Researcher: A phenylalanine in a loop of the target lies against aromatic rings from both chains of our antibody Fv. The target is a plasmid replication, integration and excision activator from Pseudonocardiaceae, or possibly one domain of it.

The target sequence is: MAIPAGHRFPITFDELFPQGFFVISVERGKDWVDGKSRDAVDKVSGRPVWVVQGTDPSAKGKNTGQVVKIAAEVQPVPPEVLAGTPFRPAVFTGLKVTPYVKDNWVTYTVWADEMVSPQQASRRGGSSPKSDGGSGQVAA

The starting design, numbered sequentially along each chain, is: VH: EVQLQQSGAELVKPGASVKLSCKASGYTFTSSYMYWVKQRPGQGPEWIGEIYPGNGNTKFNEKFKSKATLTVDKSSSTAYIQLSSLTSEDSAVYYCSSWDWKDLDWGTVSYWGQGTTLTVSS VL: DVVMTQTPKFLLVSAGDRVTITCKASQSGFSFYAWYQQKPGQSPKLLIYYKNNRHTGVPDRFTGSGYGTDFTFTISAVQAEDLAVYFCQQSNYYSLTFGGGTKLEIK

Modelled complex:
């Protein structure tokens, strides 16, 4: 098997985040080199790395934080807060995962091409089982 | 413990104005939206609008945009709704509500005040 | 604005019955929805929100589902303490709208 280290395997949004994703923040990605922080650049595309911090809305307890990385020239803008709620639901297109080992556990770095609203994702992706609902995944 | 304590019942005449209050405690007032709901007997609730106490930004249901004014007093952690040009159609229970969104990762919690009954009568 | 049409308006059931309440949104698009319980003389309580998530402390018998404009709330086995009015909510980027409510009574 000749899969190089750092290969990015495609995955769908519905597989990775079956309960959706709420955005908390978008920040410039950082690398640590020789004990110093620097702006991260995606080795594949050469573009700036942006870190989207969010949460799984169905998660309970610890370790609900989720990170999605986007390589883009311009900072991704999260969807707006919904009326009467604190929530910013988002969908990621072009999701890929890179497996690696950390402390004897398989861990994944998550990459996406874009961050869009669920409404935008429904128009672009086309295939909800029904006409509304954004991702086509309603809890199970 | 999060609490939203609303002001007492009001009896007012048509054409007057009234200002209702909602005092928040147990969470960071400036970091959560406060929204207001009208509920008439036997009817479903109606969202009036919301205010973000951190910067004073508001959003309204268009039906209430000329009827309601939302303000906050950060120093007392109190939100206000002022209702103008009162008619009998404004007679209802008015609720304030907020989310404790800081606990999103540990379980989302939605809090409601006890409601304030407004009666507009000649 | 989105209108939420909630049915039925009234249910009289026996303990242990399965209850189904529906809401239909007047517009397609993004669907943040929630379900509330309001017992007599009390403020509303959140039961279900976004993608069928149960609010803290809500029993497993309460569930929600839905696609597009059609949203369903189910109580799998009604208990006497479930006597209340239930209503749905929809939020988009511009407004929040509620359904008209369903009064649930138990024989």
């Amino acid at each position: 098997m000749a899969i190089p280290a750092g290969h990015r395997f495609p995955i769908t949004f519905d597989e990775l985040f079956p309960q959706g994703f709420f955005v908390i923040s978008v920040e410039r990605g950082k690398d640590w080199v020789d004990g110093k922080s620097r702006d991260a650049v995606d080795k594949v595309s050469g573009r700036p790395v942006w870190v989207v911090q969010g949460t799984d809305p169905s998660a309970k307890g610890k370790n609900t934080g989720q990170v999605v990385k986007i390589a883009a020239e311009v900072q991704p803008v999260p969807p707006e807060v919904l009326a009467g709620t604190p929530f910013r639901p988002a969908v990621f297109t072009g999701l890929k995962v890179t497996p690696y080992v950390k402390d004897n556990w398989v861990t994944y770095t998550v990459w996406a091409d874009e961050m869009v609203s669920p409404q935008q994702a429904s128009r672009r992706g086309g295939s909800s089982p029904k006409s509304d609902g954004g991702s086509g995944q309603v809890a199970a | 413990e999060v609490q939203l304590q609303q002001s007492g019942a009001e009896l007012v005449k048509p054409g007057a104005s009234v200002k209702l209050s909602c005092k928040a405690s147990g969470y960071t007032f400036t970091s959560s939206y406060m929204y207001w709901v009208k509920q008439r007997p036997g009817q479903g609730p109606e969202w009036i609008g919301e205010i973000y106490p951190g910067n004073g930004n508001t959003k309204f249901n268009e039906k209430f945009k000329s009827k309601a004014t939302l303000t906050v007093d950060k120093s007392s952690s109190t939100a206000y709704i002022q209702l103008s040009s009162l008619t009998s159609e404004d007679s209802a229970v008015y609720y304030c509500s907020s989310w404790d969104w800081k606990d999103l990762d540990w379980g989302t919690v939605s809090y409601w005040g006890q409601g304030t009954t407004l009666t507009v009568s000649s | 604005d989105v209108v939420m049409t909630q049915t039925p308006k009234f249910l009289l059931v026996s303990a242990g019955d399965r209850v189904t309440i529906t809401c239909k949104a007047s517009q397609s698009g993004f669907s943040f929805y929630a379900w509330y319980q309001q017992k007599p003389g009390q403020s509303p309580k959140l039961l279900i929100y976004y993608k069928n998530n149960r609010h803290t402390g809500v029993p497993d018998r309460f569930t929600g589902s839905g696609y597009g404009t059609d949203f369903t709330f189910t109580i799998s086995a009604v208990q006497a303490e479930d006597l209340a009015v239930y209503f749905c909510q929809q939020s988009n980027y511009y407004s929040l709208t509620f359904g008209g409510g369903t009064k649930l009574e138990i024989k």

How does the interface begin?

Modeller: Every structure and binding effect here is predicted by computer, and none is measured in a laboratory. That phenylalanine, target Phe87, meets heavy-chain Trp99 and light-chain Phe32. Earlier in the same loop, the backbone of target Ala83 hydrogen bonds to light-chain Ser91 and Asn92, and that of target Gly84 to heavy-chain Glu50 and Trp99. Light-chain CDR-L2 faces target Phe22 and Pro57.

Researcher: What do light-chain K51N and S95N do together?

Modeller: Predicted affinity stays about level, so the starting design remains the current lead. In CDR-L2, light-chain Lys51 rests against target Gln19, while the shorter asparagine finds no lasting partner. Light-chain position 95, in CDR-L3, only grazes target Ala83 either way. The binder shifts, gaining a contact with target Val81 but losing a hydrogen bond to target Pro57.

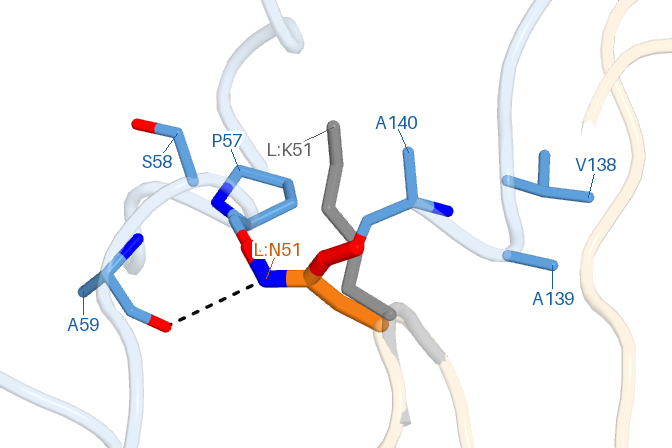
Light-chain K51N near target Pro57, Ser58 and Ala59, with the old side chain gray, the new one orange and target residues blue. Dashes in these pictures mark polar contacts in a single prediction; the text follows the consensus of the predictions, so the two can differ.

Researcher: And light-chain K51F with S28N?

Modeller: Again there is little predicted change. The phenylalanine gives up target Gln19 and only brushes target Gln137, while light-chain position 28 in CDR-L1 stays out of steady contact. The contact made by light-chain Lys51 therefore seems dispensable.

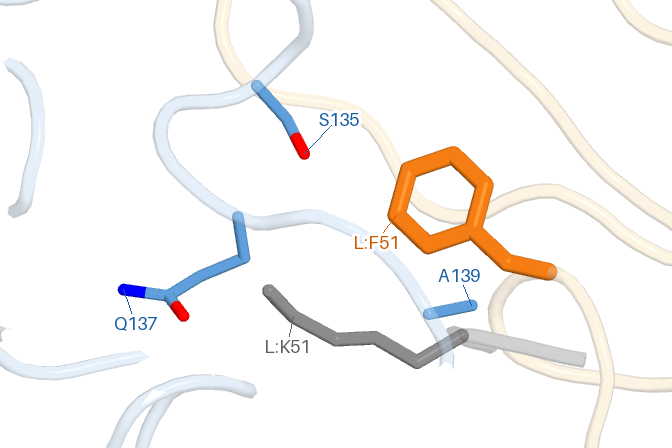
Light-chain K51F near target Ser135, Gln137 and Ala139.

Researcher: How does heavy-chain W99P with light-chain Y93F fare?

Modeller: This mutant is predicted to impair binding. In CDR-H3, proline still touches target Pro86 and adds Thr85, but it loses target Phe87 and has no NH to donate to the target Gly84 backbone. In CDR-L3, phenylalanine keeps the tyrosine's contacts with target Glu80 and Leu82. That makes the proline the likelier cause, though neither change appears alone.

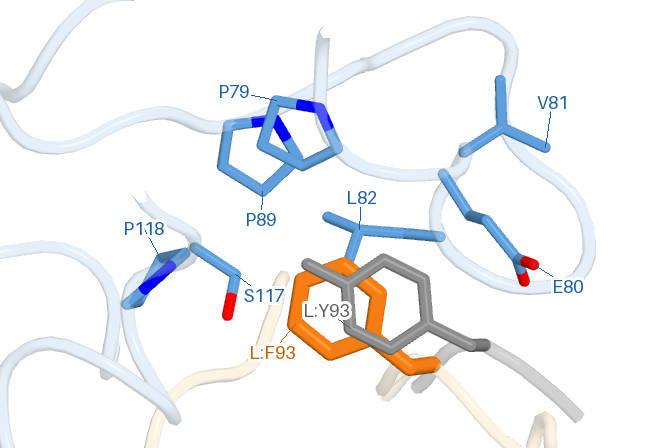
Light-chain Y93F among target Glu80, Leu82 and Pro89.

Researcher: What about heavy-chain D105T with light-chain F32L and Y94W?

Modeller: Predicted affinity decreases, and the mutant has no reliable binding position from which to read new contacts. In the current lead, light-chain Phe32 of CDR-L1 covers target Leu82, Thr85 and Phe87, whereas the other two residues hardly reach the target. Losing that broad ring is a plausible explanation, but an unproven one.

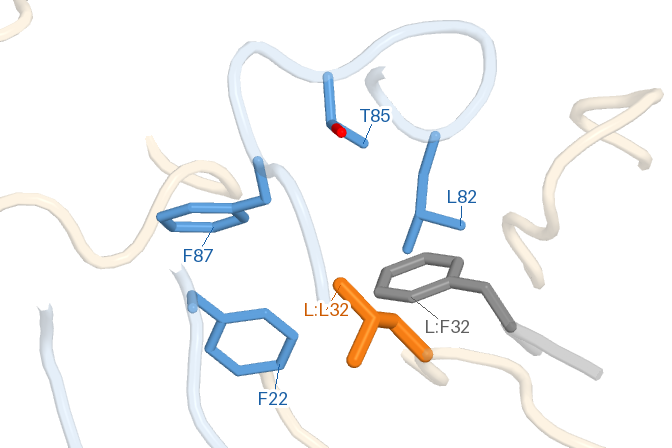
Light-chain F32L with target Phe22, Leu82, Thr85 and Phe87.

Researcher: Suppose we combine heavy-chain W106F and light-chain N53K.

Modeller: Binding is predicted to be much the same. In CDR-H3, the smaller ring leaves target Gly61 and just skims Thr64. In CDR-L2, the lysine exchanges the asparagine's contact with target Ser58 for a faint one with Pro57. As the binder moves, light-chain Phe30 gains target Phe22, but both it and light-chain Phe32 release target Leu82.

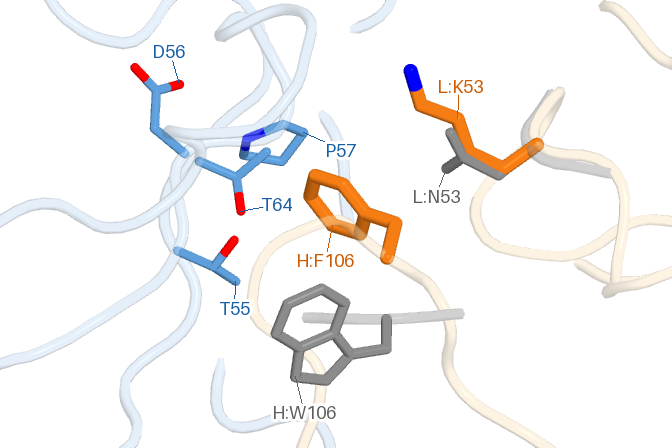
Heavy-chain W106F and light-chain N53K near target Thr55, Pro57 and Thr64.

Researcher: What happens with light-chain G29N, F30L and Y93M?

Modeller: Predicted affinity hardly moves. In CDR-L1, leucine drops the phenylalanine's contacts with target Leu82, Pro89 and Pro118, and the methionine in CDR-L3 makes only glancing contacts. The new asparagine reaches target Gln119, and light-chain Ser31 settles against target Leu82, which may offset those losses.

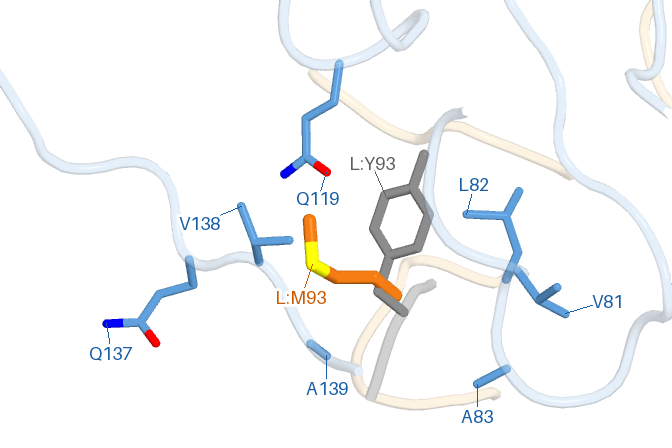
Light-chain Y93M near target Val81, Leu82, Ala83 and Gln119.

Researcher: And light-chain S28T with Y49F?

Modeller: The pair is predicted to be roughly neutral. Without its hydroxyl, the framework residue at light-chain position 49 no longer hydrogen bonds to the target Pro57 backbone, and the ring lies against target Phe22 and Phe87 instead. Nonpolar packing may compensate for the bond. Light-chain position 28 still has no steady contact.

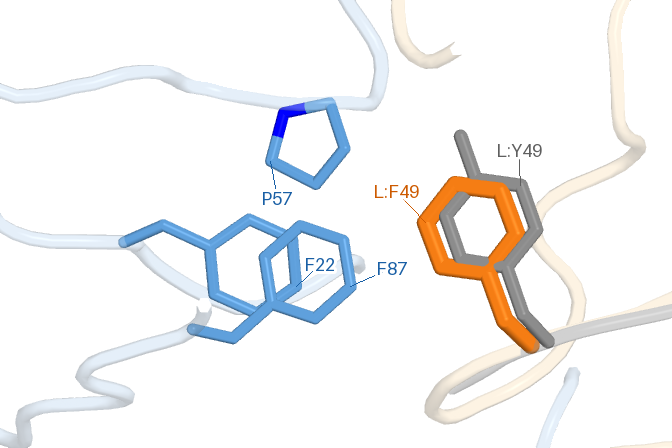
Light-chain Y49F with target Phe22, Pro57 and Phe87.

Researcher: What comes of pairing light-chain N53K with L96A?

Modeller: This pair is predicted to improve binding, and it becomes the current lead. Where asparagine touched target Ser58, lysine now lies along target Pro57 and hydrogen bonds to the backbone of Pro57 and Ala59. Its long chain and terminal amine suit a loop offering carbonyl oxygens. In CDR-L3, alanine largely withdraws from target Ala83 and Gly84. The binder shifts, with heavy-chain Tyr33 gaining target Val81 and light-chain Tyr49 losing its hydrogen bond. The same lysine was in an earlier neutral mutant, so the smaller alanine may be what lets it settle.

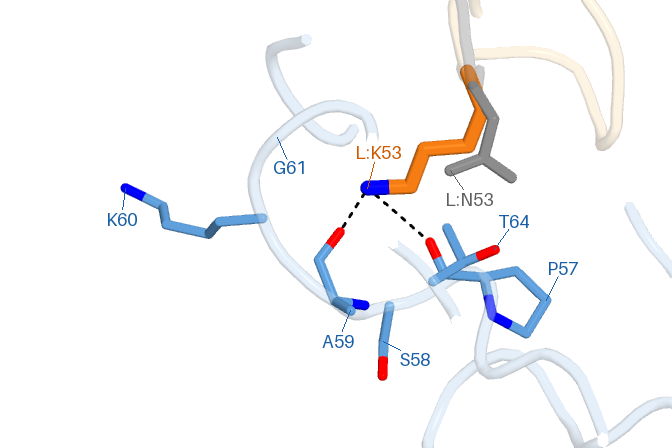
Light-chain N53K beside target Pro57, Ser58, Ala59 and Thr64.

Researcher: From that lead, what do heavy-chain L104Y and light-chain Y50K give?

Modeller: They give a decrease in predicted affinity. Light-chain Tyr50 in CDR-L2 sits against target Phe22 and Pro57, and lysine trades both for Phe87, bringing a charge to a largely nonpolar patch. In CDR-H3, tyrosine loses the leucine's light touch on target Gln53 and Gly65. Either change could contribute.

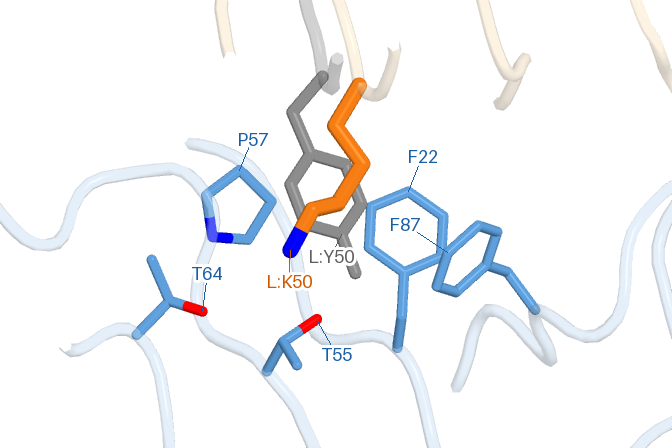
Light-chain Y50K with target Phe22, Pro57 and Phe87.

Researcher: How about light-chain Y50R with R54S?

Modeller: Predicted affinity decreases sharply, and no dependable arrangement of the complex emerges. Light-chain Arg54, also in CDR-L2, has no steady target contact to lose, although it could support its loop. As with lysine, I suspect that a positive charge is a poor replacement for the ring beside target Phe22 and Pro57.

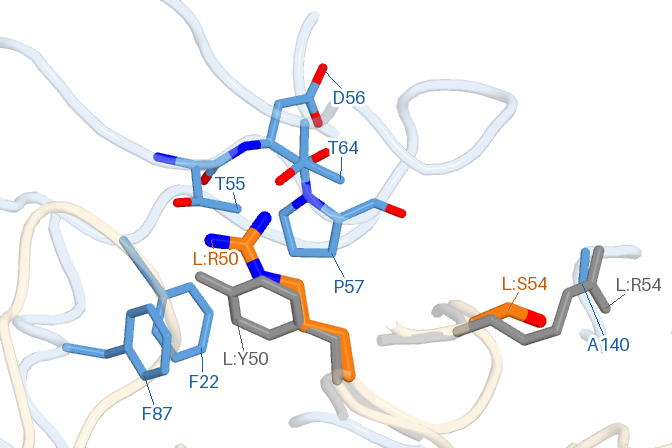
Light-chain Y50R and R54S overlaid near target Phe22, Pro57 and Phe87.

Researcher: Consider heavy-chain W106F with light-chain S31K and H55Y.

Modeller: Predicted affinity increases, and all three changes enter the current lead. Their own contacts explain little. The phenylalanine loses a faint contact with target Asn63, the CDR-L1 lysine only grazes target Leu82, Asp132 and Gly133, and light-chain position 55 in CDR-L2 stays clear of the target. The benefit may be indirect: heavy-chain Lys59 forms a salt bridge with target Glu80, and heavy-chain Trp101 hydrogen bonds to target Gln53 and lies against Gly54. Heavy-chain Trp99 loses its bond to target Gly84, so that bond appears not to be essential.

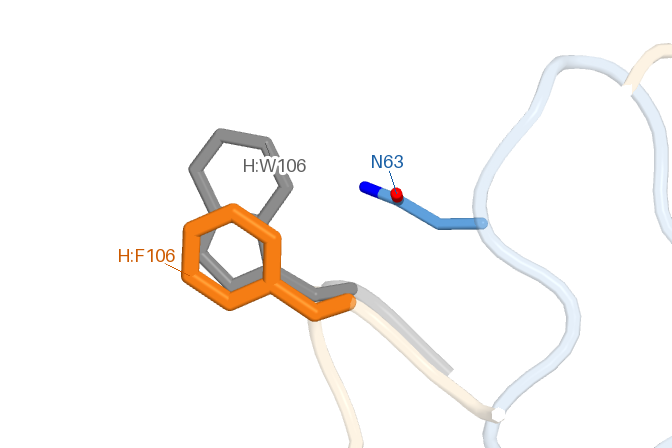
Heavy-chain W106F near target Asn63.

Researcher: What is the effect of heavy-chain K102D and L104G with light-chain K31S?

Modeller: Together they are predicted to impair binding. Heavy-chain Leu104 now lies along the target strand of Gly65, Gln66 and Val67, and glycine has no side chain to cover it. Heavy-chain Trp101 also moves from target Gln53 and Gly54 to Pro86 and Phe87, perhaps because glycine loosens CDR-H3. The serine loses the lysine's faint contacts, and neither residue at heavy-chain position 102 holds the target.

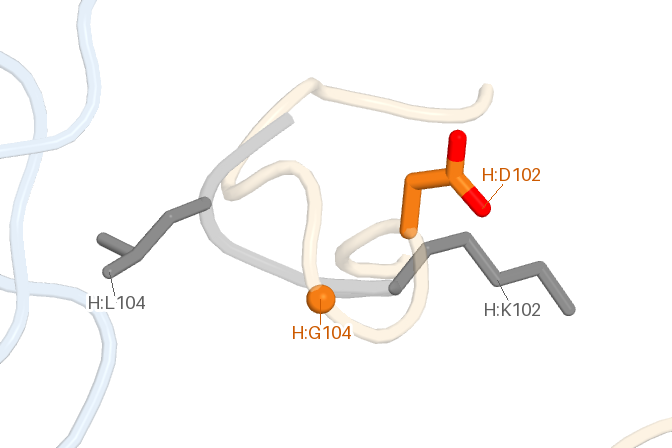
Heavy-chain L104G and K102D, with no target residue close enough to be drawn.

Researcher: And light-chain Y50L with S95F?

Modeller: This mutant is predicted to improve binding and takes over as the current lead. Leucine keeps the tyrosine's contacts with target Phe22 and Pro57 and adds Thr55 and Phe87. A compact, branched hydrocarbon seems to fit this patch in a way the charged residues do not. The binder shifts, bringing heavy-chain Thr108 onto target Ile24 and light-chain Lys31 onto target Leu82 and Pro89. The new phenylalanine, like the serine, scarcely meets target Ala83, so the contacts point to leucine without isolating it.

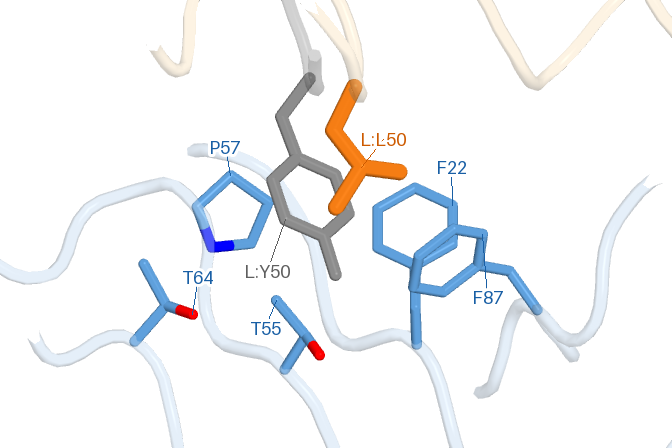
Light-chain Y50L among target Phe22, Thr55, Pro57 and Phe87.

Researcher: What follows from heavy-chain Y35A and D105T with light-chain S28R?

Modeller: Predicted affinity decreases. Heavy-chain Tyr35 in CDR-H1 covers target Gly84 and Thr85 and hydrogen bonds to the latter's backbone, all beyond alanine's reach. Heavy-chain Tyr33 moves onto those residues but abandons target Val81. The other two positions make little or no contact, so the missing tyrosine is the likeliest cause.

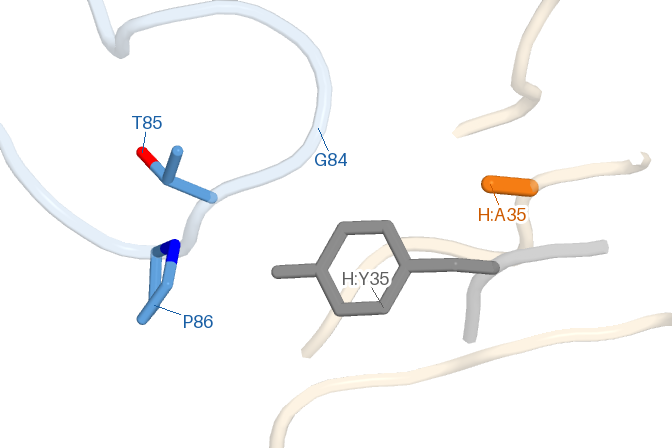
Heavy-chain Y35A beside target Gly84, Thr85 and Pro86.

Researcher: What about heavy-chain T108P with light-chain K31S and N52D?

Modeller: The combination is predicted to impair binding, and each change sheds something. Proline in CDR-H3 keeps target Phe87 but loses Ile24. Serine keeps target Leu82 but loses Pro89. Aspartate in CDR-L2 lacks the asparagine's donor NH2, which may explain the lost hydrogen bond to target Gln19. Heavy-chain Trp101 also leaves target Gln53 and Gly54. The blame cannot be divided among them.

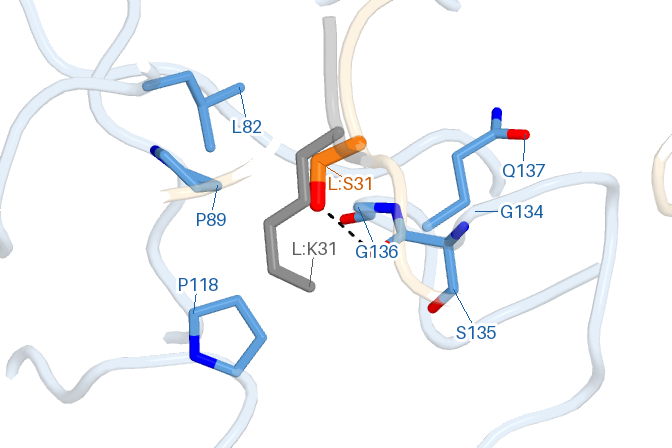
Light-chain K31S near target Leu82, Pro89 and Pro118.

Researcher: How do light-chain F32Q and Y93W compare with the lead?

Modeller: Their predicted affinity is lower. Glutamine still touches target Thr85 and Phe87, but puts a polar amide where a ring was. Tryptophan keeps target Glu80, Leu82 and Pro89 and adds Pro118 and Gln119. The binder shifts, however, and heavy-chain Trp101 loses target Gln53 and Gly54 while heavy-chain Leu104 loses target Gln66. Extra reach at one edge may cost fit at the other.

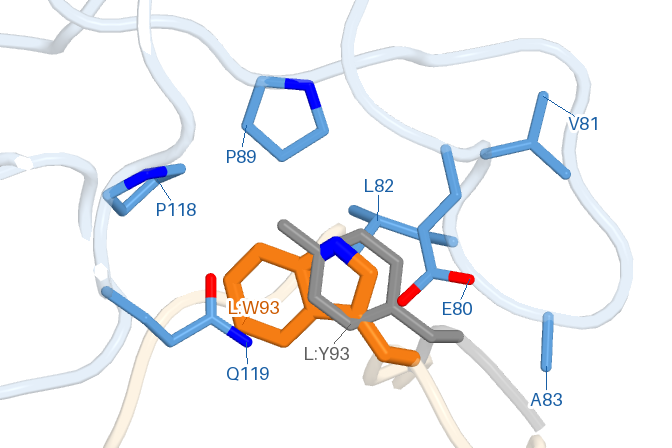
Light-chain Y93W with target Glu80, Leu82, Pro89, Pro118 and Gln119.

Researcher: And heavy-chain Y33W with K59Y?

Modeller: A large decrease in affinity is predicted. In CDR-H1, tryptophan keeps target Val81 and adds Pro86. In CDR-H2, tyrosine also presses on target Val81, replacing a lysine that by now only brushes target Glu80, Val81 and Ala83. The binder moves, and light-chain Lys31 loses target Pro89. Crowding, or the loss of a positive charge near target Glu80, might matter, but the contacts do not explain so large a drop.

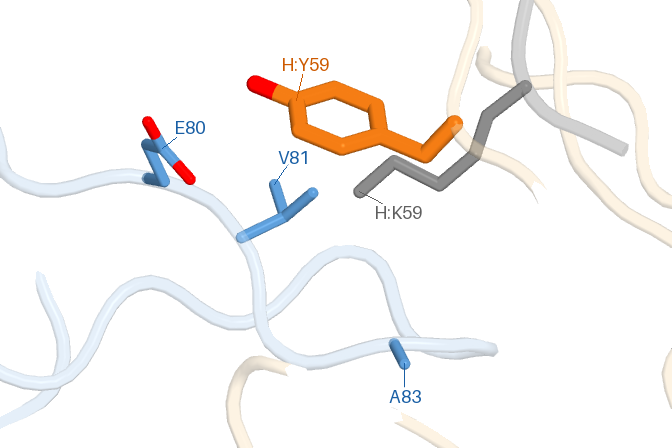
Heavy-chain K59Y beside target Glu80, Val81 and Ala83.

Researcher: Which design comes out best overall?

Modeller: It is the current lead, carrying heavy-chain W106F and light-chain S31K, Y50L, N53K, H55Y, S95F and L96A. Its predicted affinity is far higher than at the start, although confidence in the modelled interface is only moderate.

Its sequence is: VH: EVQLQQSGAELVKPGASVKLSCKASGYTFTSSYMYWVKQRPGQGPEWIGEIYPGNGNTKFNEKFKSKATLTVDKSSSTAYIQLSSLTSEDSAVYYCSSWDWKDLDFGTVSYWGQGTTLTVSS VL: DVVMTQTPKFLLVSAGDRVTITCKASQSGFKFYAWYQQKPGQSPKLLIYLKNKRYTGVPDRFTGSGYGTDFTFTISAVQAEDLAVYFCQQSNYYFATFGGGTKLEIK

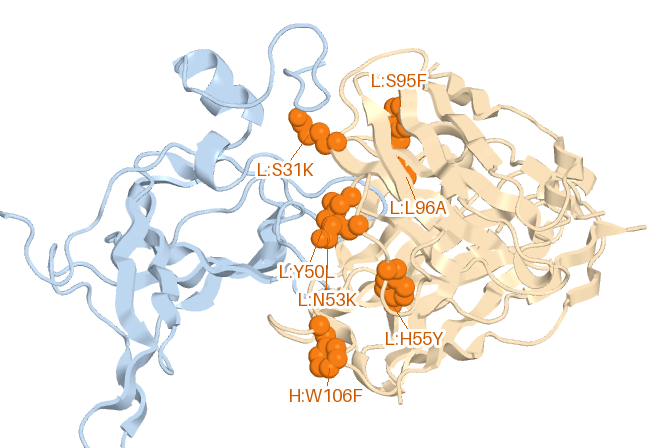
The final complex, with the target pale blue, the binder pale orange and side chains that differ from the start as orange spheres.

Researcher: So what does this target want from a binder?

Modeller: The predictions favor gripping the target loop from Glu80 to Pro89 through both its backbone and its nonpolar surface. Heavy-chain Tyr35 and Glu50 and light-chain Ser91 and Asn92 supply the hydrogen bonds, while the rings of heavy-chain Trp99 and light-chain Phe32 meet target Phe87.

Around that core, they favor leucine at light-chain position 50 for the target Phe22 patch, and lysine at light-chain 53, paired with alanine at 96, for the backbone around target Pro57. Light-chain Lys31 covers target Leu82 and Pro89, and heavy-chain Trp101, Leu104 and Thr108 extend the interface onto the target's strands.

Because these changes come in groups, the cautions are inferences. The predictions argue against a positive charge at light-chain 50, giving up the rings at heavy-chain 35 and 99 or light-chain 32, putting glycine or proline at the CDR-H3 contact positions, and enlarging heavy-chain 33 and 59 together beside target Val81.